# Swapping side chains in a nanobody against a DUF4476 protein

The target is a DUF4476 domain-containing protein from Hymenobacter sp. CRA2.

Target sequence: MRARSFDDQKVVLAKQALAETDINSEDLRRLLSGIDFDRGRLELAKFAYAHVADRHNFYRVYDVFTFDASVREMQQYIEQNRGA

Starting nanobody, numbered sequentially like the target: QVQLVESGGGLVQAGGSLRLACIASGRTFDINAMAWFRQAPGKEREFVAAIRLDGGIAYYGESVKGRFTISRDNAKNTVYLQMNRLKPEDTAVYFCAAILRGKNRLDSESRFDFWGQGTQVTVSS

Predicted structure:
């Protein structure tokens, strides 16, 4: 867990870049791969979901996560924010 | 194209220790991580621990965190599981598994491409 602060910085910068642009699922997958831990990956992925232009491909992102529990958390987020 | 052979299982009293080894051979360059899973009679396989072969980052299941340590020896393509403070609940067949590069979700048995034959660990009261 000692690298959490570096992940936090990466997440802040990525959110700033995404605030004004769309991203495709493959580019998001690559961006998330640069984050070391699933907590930061989840934070960024949840934020980025609204900016994903090809959401039908979003499932391709799931292999960035180290744990199935993180995949399920992201799936729950998507389900809870359907229609948002 | 990857063969995994486990060793080190056996019978031990509660509170004791065992060290399992898993030797990988074949196209080991293609492997992202190696892991240990275990299966008690009548139960599904349970994730125990995993280690990435690039960088050596280790991960543990909640039931073994703090008691078990996974490690590797790159020179021998070998991964070890040091099991300390063993409990009767740790009794199971322990399987070594390997997952290919480009894959993740290391706690999911369905993601793993290669499996060893298993080694029995029995912890008596």
């Amino acid at each position: 867990m000692r690298a959490r602060s570096f992940d936090d910085q990466k997440v802040v910068l990525a959110k700033q870049a995404l605030a004004e642009t769309d991203i495709n699922s493959e580019d998001l997958r690559r961006l998330l791969s640069g984050i070391d831990f699933d907590r930061g990956r989840l934070e960024l992925a949840k934020f980025a979901y609204a900016h994903v232009a090809d959401r039908h491909n979003f499932y391709r992102v799931y292999d960035v996560f180290t744990f199935d529990a993180s995949v399920r958390e992201m799936q729950q987020y998507i389900e809870q924010n359907r229609g948002a | 194209q990857v063969q995994l052979v486990e060793s080190g299982g056996g019978l031990v009293q509660a509170g004791g220790s065992l060290r399992l080894a898993c030797i990988a051979s074949g196209r080991t360059f293609d492997i992202n991580a190696m892991a240990w899973f275990r299966q008690a009679p009548g139960k599904e396989r349970e994730f125990v621990a995993a280690i990435r072969l690039d960088g050596g980052i280790a991960y543990y299941g909640e039931s073994v965190k703090g008691r078990f340590t996974i490690s590797r020896d790159n020179a021998k393509n070998t991964v070890y599981l040091q099991m300390n403070r063993l409990k009767p609940e740790d009794t199971a067949v322990y399987f070594c598994a390997a997952i290919l590069r480009g894959k993740n979700r290391l706690d999911s048995e369905s993601r793993f491409d290669f499996w060893g034959q298993g080694t029995q660990v029995t912890v008596s009261s």

All structures and binding changes here come from a computational model that assesses predicted interfaces, and none is measured.

## CDR2 and CDR3 around target residues 63 to 71

Step 1 swaps the binder's Tyr59 to Leu in CDR2, and Leu106 to Glu and Asp107 to Met in CDR3. The result is a poorer predicted binder, so the starting design remains the parent sequence. Originally, Tyr59 rests on the target's Thr66 and Phe67, Leu106 pairs backbone to backbone with Thr66, and Asp107 touches Phe67 and hydrogen-bonds to the backbone of Asp68. The variant cannot be placed reliably, and no single swap can be blamed.

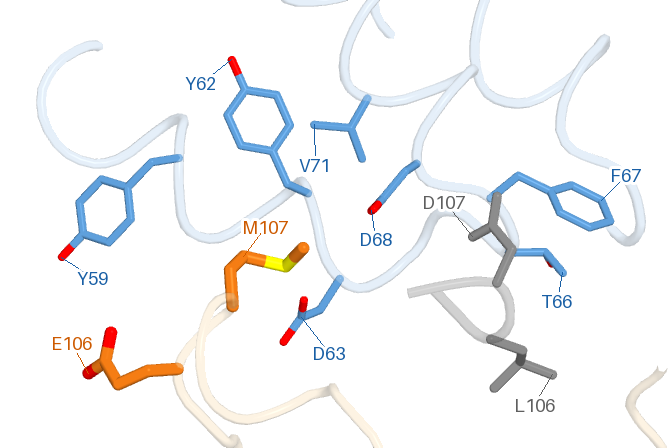
Asp107 to Met and Leu106 to Glu, overlaid on the earlier pose near target Thr66, Phe67 and Asp68, with old side chains gray, new ones orange and target residues blue. Only one of the repeated predictions is pictured each time, with dashes for its possible hydrogen bonds; only those that persist from model to model count as bonds in the text.

Step 2 combines Tyr59 to Phe, Arg105 to Ser and Arg111 to Lys, and is expected to reduce affinity. In the parent sequence, CDR3's Arg105 forms salt bridges with the target's Asp63 and Asp68, and Arg111 also pairs with Asp63. Serine can supply neither arginine's charge nor its reach, a plausible cost, although the other swaps and an uncertain pose cloud the matter.

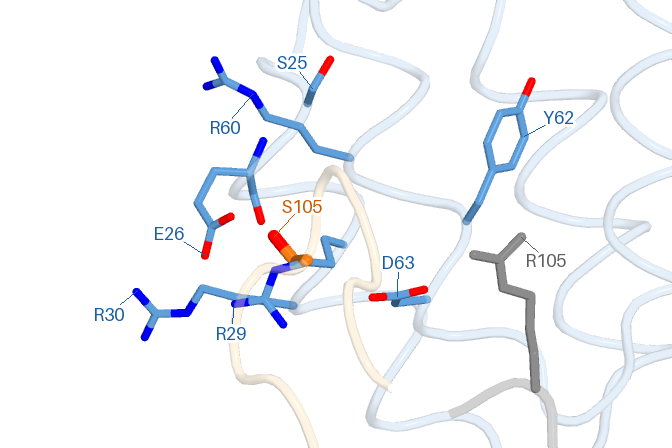
Arg105 to Ser, overlaid on the earlier pose, with target residues including Arg60, Tyr62 and Asp63.

Step 3 takes Arg111 to Lys alone, and predicted binding is essentially unchanged. The swap is not kept. Lysine preserves the positive charge, but the pose is too uncertain to say whether it still reaches the target's Asp63. This suggests that the previous loss involves the swaps at 59 or 105.

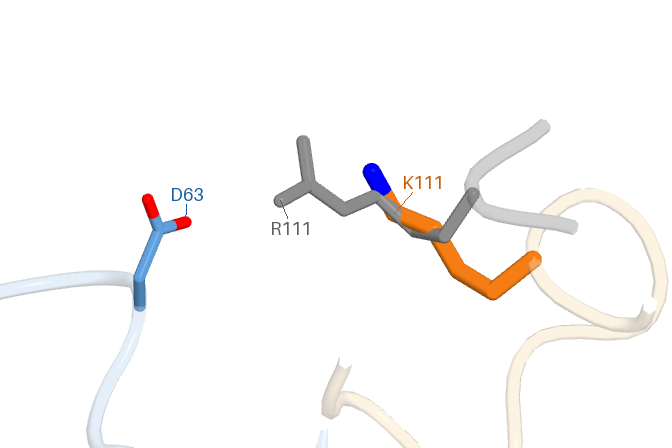
Arg111 to Lys, with target Asp63.

## CDR2 and the patch around target Arg2 and Phe37

In step 4, Gly55 to Phe and Ile57 to Val in CDR2 accompany Glu109 to Ser in CDR3. The calculation favors the trio, which becomes the parent sequence. None of the old residues has a lasting contact with the target. Now Phe55 lies against the target's Arg2, and Val57 against Asp36 and Phe37, while Ser109 stays out of contact.

The binder's Tyr59 also gains a hydrogen bond to the backbone of target Asp36. In exchange, hydrogen bonds disappear from binder Arg52 to Thr66, Asn104 to the Phe65 backbone, and Ser108 to Asp68. Aromatic rings stack well on arginine, and the wider CDR2 footprint may outweigh those losses, but the credit belongs to the group.

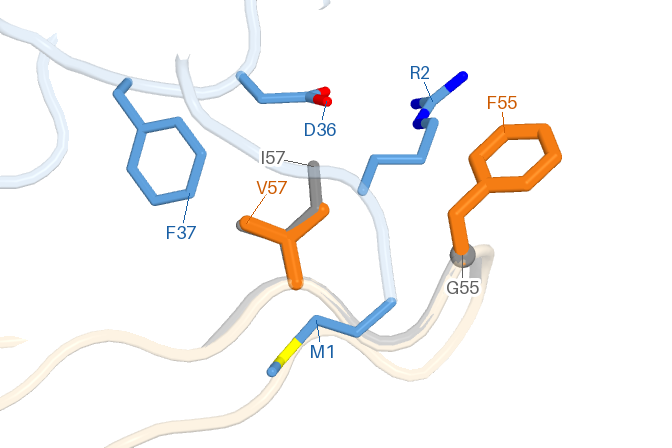
Ile57 to Val and Gly55 to Phe, with the old binder overlaid on the new pose beside target Met1, Arg2, Asp36 and Phe37.

Step 5 changes Phe55 to Tyr, and the predicted effect is negative. The ring that lay against the target's Arg2 gains only a hydroxyl, yet no dependable pose emerges. That polar tip may be hard to accommodate, though the contacts do not show why.

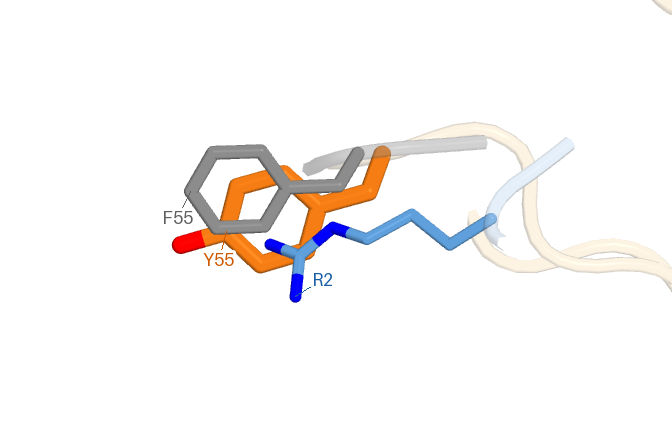
Phe55 to Tyr, with target Arg2.

Step 6 brings Phe55 to Glu, Gly56 to Ser and Leu106 to Tyr, which together underperform badly in silico. Glutamate might seem a natural partner for the target's Arg2, but it gives up the ring contact. Meanwhile Gly56, which grazes target Met1, loses its backbone freedom, and a bulkier residue replaces the leucine lying on Thr66. Without a trustworthy pose, these costs cannot be separated.

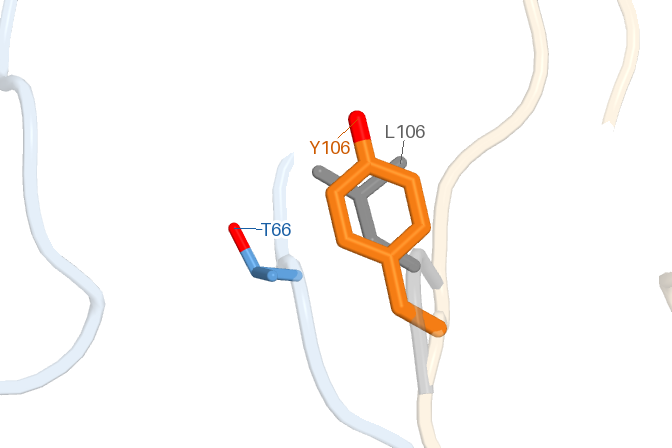
Leu106 to Tyr, with target Thr66.

## CDR1

Step 7 swaps Phe29 to Ser and is expected to enhance affinity, so it joins the parent sequence. Neither residue makes steady contact with the target, and the contacts do not explain the gain. An indirect effect on the shape of the binder's loops is one possibility.

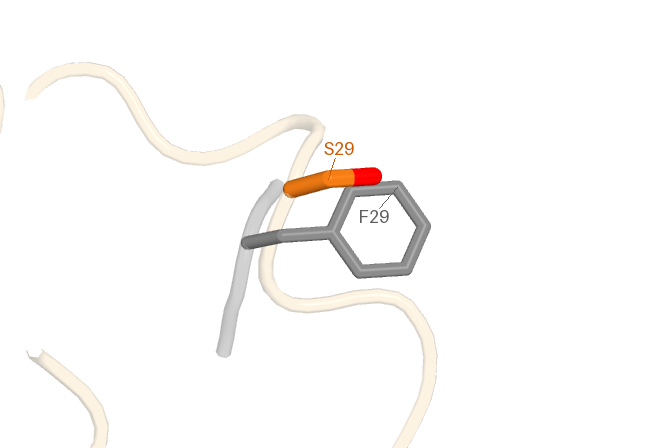
Phe29 to Ser, with no target residue near enough to be drawn.

## Contacts at target Phe37, Val64 and Thr66

Step 8 makes the swaps Val57 to Tyr, Asn104 to Met and Leu106 to Lys, giving a much poorer predicted binder. In the parent sequence, Val57 fits against the target's Asp36 and Phe37, Asn104 touches Val64 and hydrogen-bonds to the Asp63 backbone, and Leu106 lies on Thr66. Added bulk, a lost polar group or a new charge could each interfere, and the variant has no reliable pose to tell them apart.

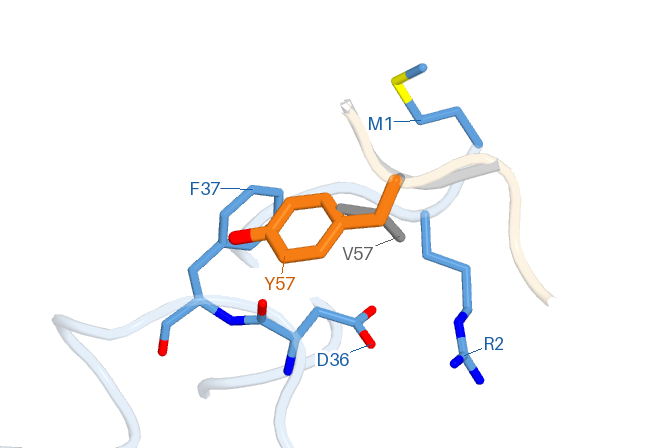
Val57 to Tyr, overlaid on the earlier pose near target Asp36 and Phe37.

Step 9, Val57 to Thr, is strongly disfavored by the calculation. Threonine has nearly valine's shape, with a hydroxyl in place of a methyl. The new pose is uncertain, but the comparison suggests that the spot beside the target's Asp36 and Phe37 prefers a nonpolar group, since burying a hydroxyl without a partner is costly.

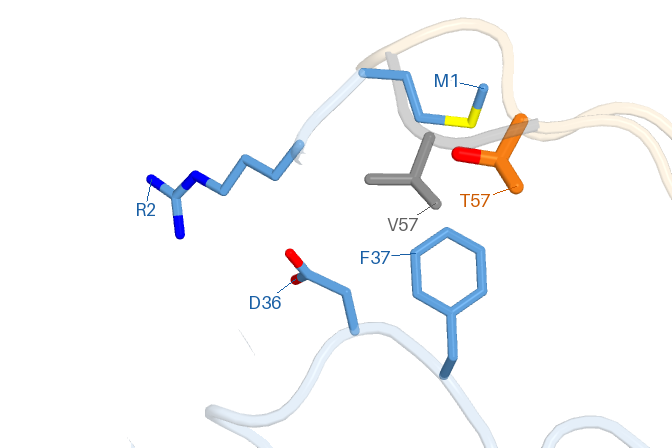
Val57 to Thr, with target Met1, Arg2, Asp36 and Phe37.

## CDR3 along target residues 62 to 68

Step 10 returns to Arg111 to Lys, now on the updated parent sequence. The predicted effect is large and positive, and the swap is carried forward. Arg111 had a salt bridge to the target's Asp63, whereas Lys111 has no persistent target contact. The binder's Arg105 also loses its bridge to Asp63, its backbone pairing with Phe65 and its contact with Val71, and framework Lys65 ends up near the target's like-charged Arg4.

These changes do not account for a gain, though CDR3 may be settling into a better arrangement. The same swap was neutral in step 3, so its value appears to depend on the swaps adopted since.

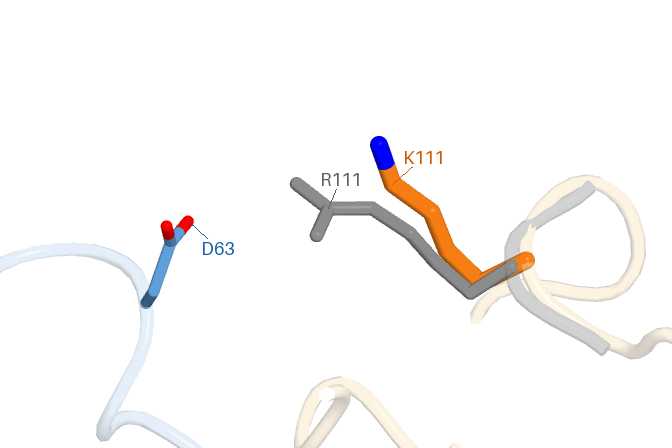
Arg111 to Lys, with target Asp63.

Step 11 changes Arg105 to His, which is expected to reduce affinity sharply. In the parent sequence, Arg105 now hydrogen-bonds to the backbone of the target's Tyr62 and Phe65, lies along Phe67 and Asp68, and keeps its salt bridge with Asp68. Histidine is shorter and mostly uncharged at neutral pH, so it probably cannot span these partners. Its pose is unresolved.

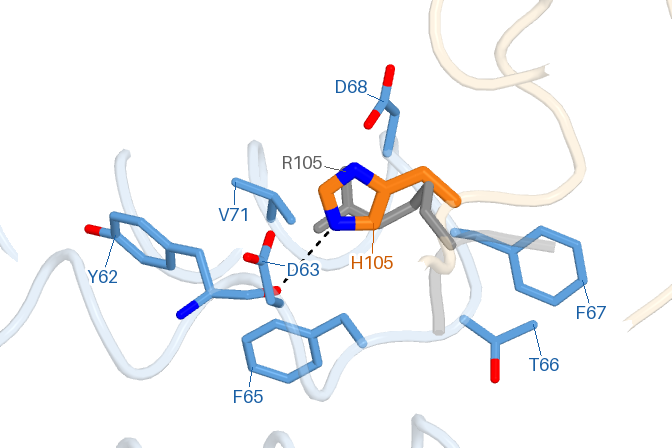
Arg105 to His, with target residues including Tyr62, Phe65, Phe67 and Asp68.

With Leu106 to Thr in step 12, the design underperforms by a wide margin in silico. Leucine both rests on the target's Thr66 and shares a backbone hydrogen bond with it. Threonine could in principle keep that bond, but the variant finds no convincing pose. Leucine's larger nonpolar side chain may be what holds this stretch of backbone in place.

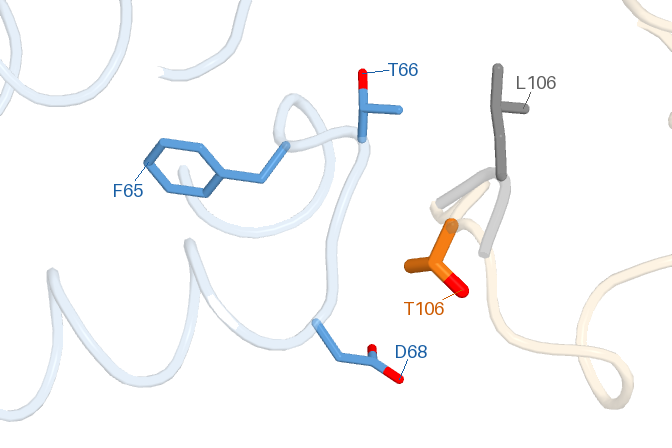
Leu106 to Thr, overlaid on the earlier pose near target Phe65, Thr66 and Asp68.

Step 13 tries Asn104 to Ser, and the calculation disfavors it. Serine still touches the target's Val64, but asparagine's hydrogen bond to the Asp63 backbone is gone. The shorter side chain probably cannot reach.

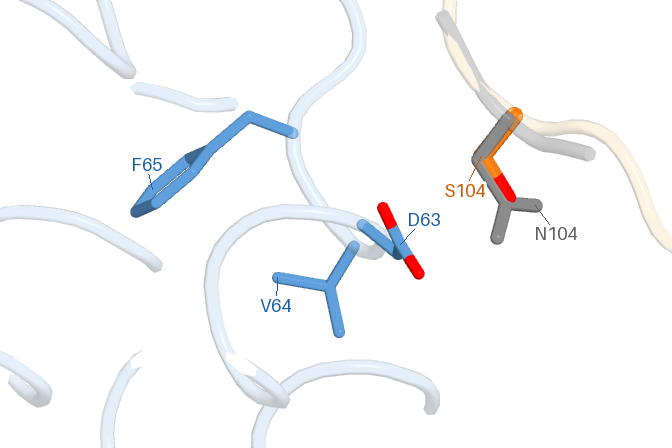
Asn104 to Ser, with target Asp63, Val64 and Phe65.

In step 14, Asn104 to Gln yields a poorer predicted binder. Again the contact with target Val64 survives and the bond to the Asp63 backbone does not. Glutamine carries the same amide one carbon farther out, so together with serine it suggests that this hydrogen bond depends on precise length as well as polarity.

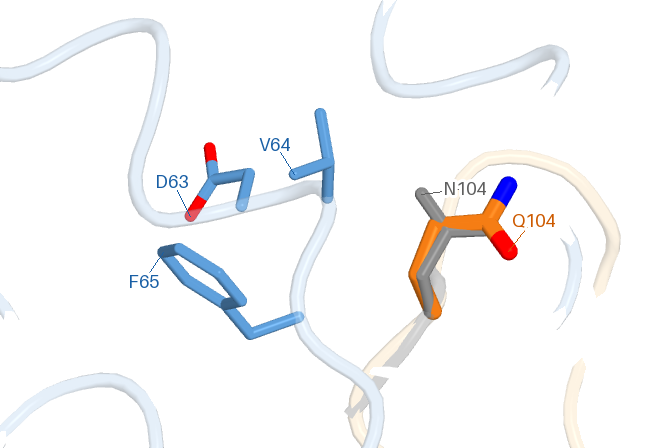
Asn104 to Gln, with target Asp63, Val64 and Phe65.

Step 15 swaps Arg105 to Met, with a strongly negative predicted effect. Methionine is long and flexible enough to mimic arginine's stalk along the target's Phe67, but it has no charge for Asp68 and no side-chain hydrogen-bond donors. No firm pose results, and length alone seems insufficient.

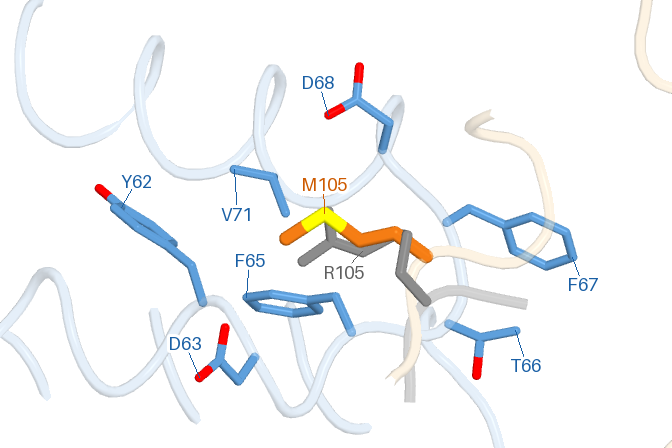
Arg105 to Met, with target residues including Tyr62, Phe65, Phe67 and Asp68.

Step 16 groups Asn104 to His, Arg105 to Tyr and Ser108 to Trp, and is heavily disfavored by the calculation. Rings replace the amide that bonds to the target's Asp63 backbone, the arginine that pairs with Asp68, and a small serine that only brushes Asp68. Crowding and lost polar contacts are both plausible, but the variant cannot be positioned with confidence and no swap is isolated.

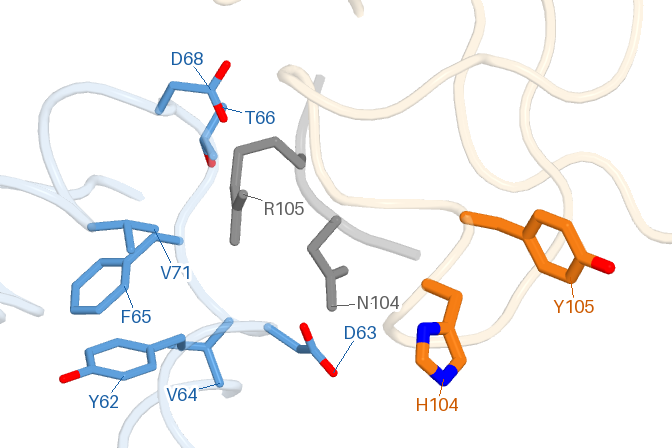
Arg105 to Tyr and Asn104 to His, overlaid on the earlier pose near target Asp63, Val64, Phe65 and Asp68.

Step 17 turns Asp107 to Lys, and the design becomes a far poorer predicted binder. Asp107 sits close to the target's Asp68, so reversing its charge looks attractive on paper. However, it also touches Phe67 and hydrogen-bonds to the Asp68 backbone. The lysine variant has no clear pose, and the short hydrogen-bond acceptor may be worth more than relief from repulsion.

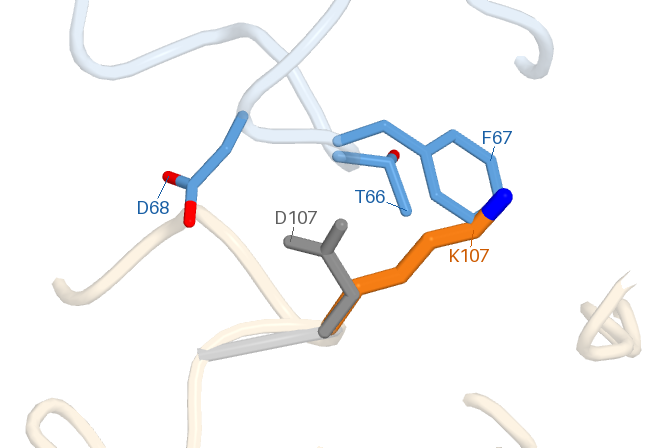
Asp107 to Lys, overlaid on the earlier pose near target Thr66, Phe67 and Asp68.

Step 18, Arg105 to Gly, is expected to reduce affinity greatly. Glycine leaves no side chain to lie along the target's Phe67 or pair with Asp68, and it may loosen the loop. The pose is uncertain, but since glycine adds no bulk, crowding is unlikely to be the common problem at this position.

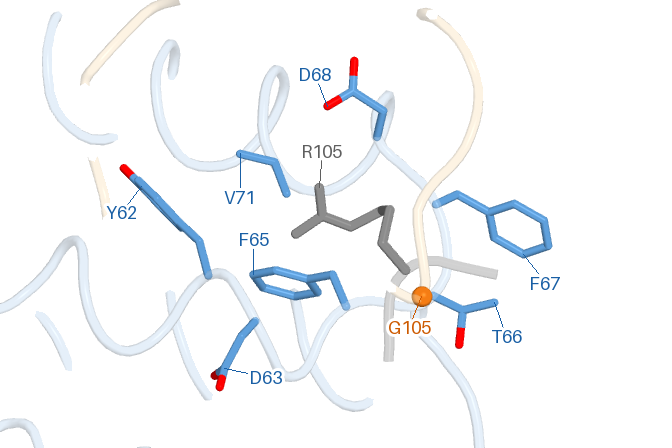
Arg105 to Gly, with target residues including Tyr62, Phe65, Phe67 and Asp68.

Step 19 changes Arg105 to Phe and falls far short of the parent sequence in silico. A ring could in principle stack with the target's Phe67, but it offers neither a salt bridge to Asp68 nor side-chain hydrogen bonds, and no credible pose is found. Like the other replacements, it points to a need for arginine's combination of reach, charge and donors.

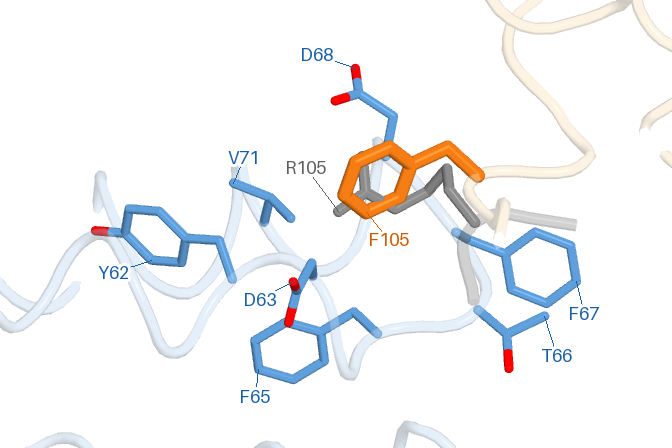
Arg105 to Phe, with target residues including Tyr62, Phe65, Phe67 and Asp68.

## The whole interface

The best design is the one from step 10, carrying Phe29 to Ser, Gly55 to Phe, Ile57 to Val, Glu109 to Ser and Arg111 to Lys. It is a much better predicted binder than the starting nanobody, with a moderately confident modelled interface.

Final sequence: QVQLVESGGGLVQAGGSLRLACIASGRTSDINAMAWFRQAPGKEREFVAAIRLDFGVAYYGESVKGRFTISRDNAKNTVYLQMNRLKPEDTAVYFCAAILRGKNRLDSSSKFDFWGQGTQVTVSS

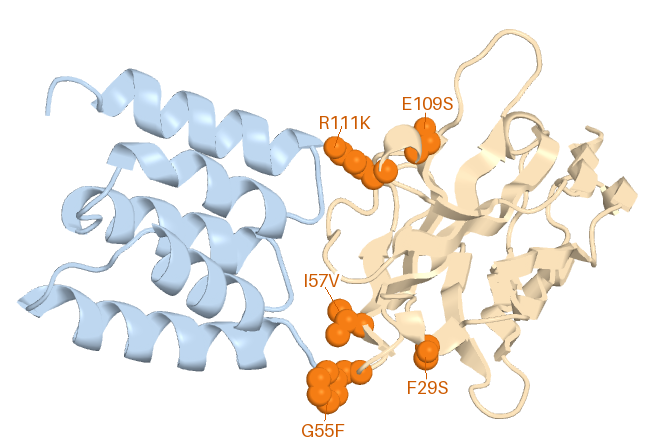
The whole final complex, with the target pale blue, the binder pale orange and side chains that differ from the start as orange spheres.

The predictions favor a CDR3 that follows target residues 62 to 68, with much of its hydrogen bonding directed at the target's backbone. That means asparagine at binder position 104 for Asp63 and Val64, arginine at 105 for Asp68 and the nearby backbone, leucine at 106 on Thr66, and aspartate at 107 beside Phe67 and Asp68. Framework Phe47 also rests on the target's Phe67, though it was never varied.

In CDR2, they favor nonpolar side chains: phenylalanine at 55 against the target's Arg2, and valine at 57 against Asp36 and Phe37. Tyr59, never swapped alone, links both patches by touching target Phe37, Thr66 and Phe67 and bonding to the Asp36 backbone. Away from direct contact, Ser29 and, in this background, Lys111 are preferred.

The calculations argue against adding a hydroxyl at 55 or 57, changing the length of 104, shrinking 106 to threonine, or giving up Arg105. They also warn against designing by charge alone: for this target, reversing the charge at 107 is strongly disfavored, while the swap that gives up the salt bridge at 111 brings a large predicted gain.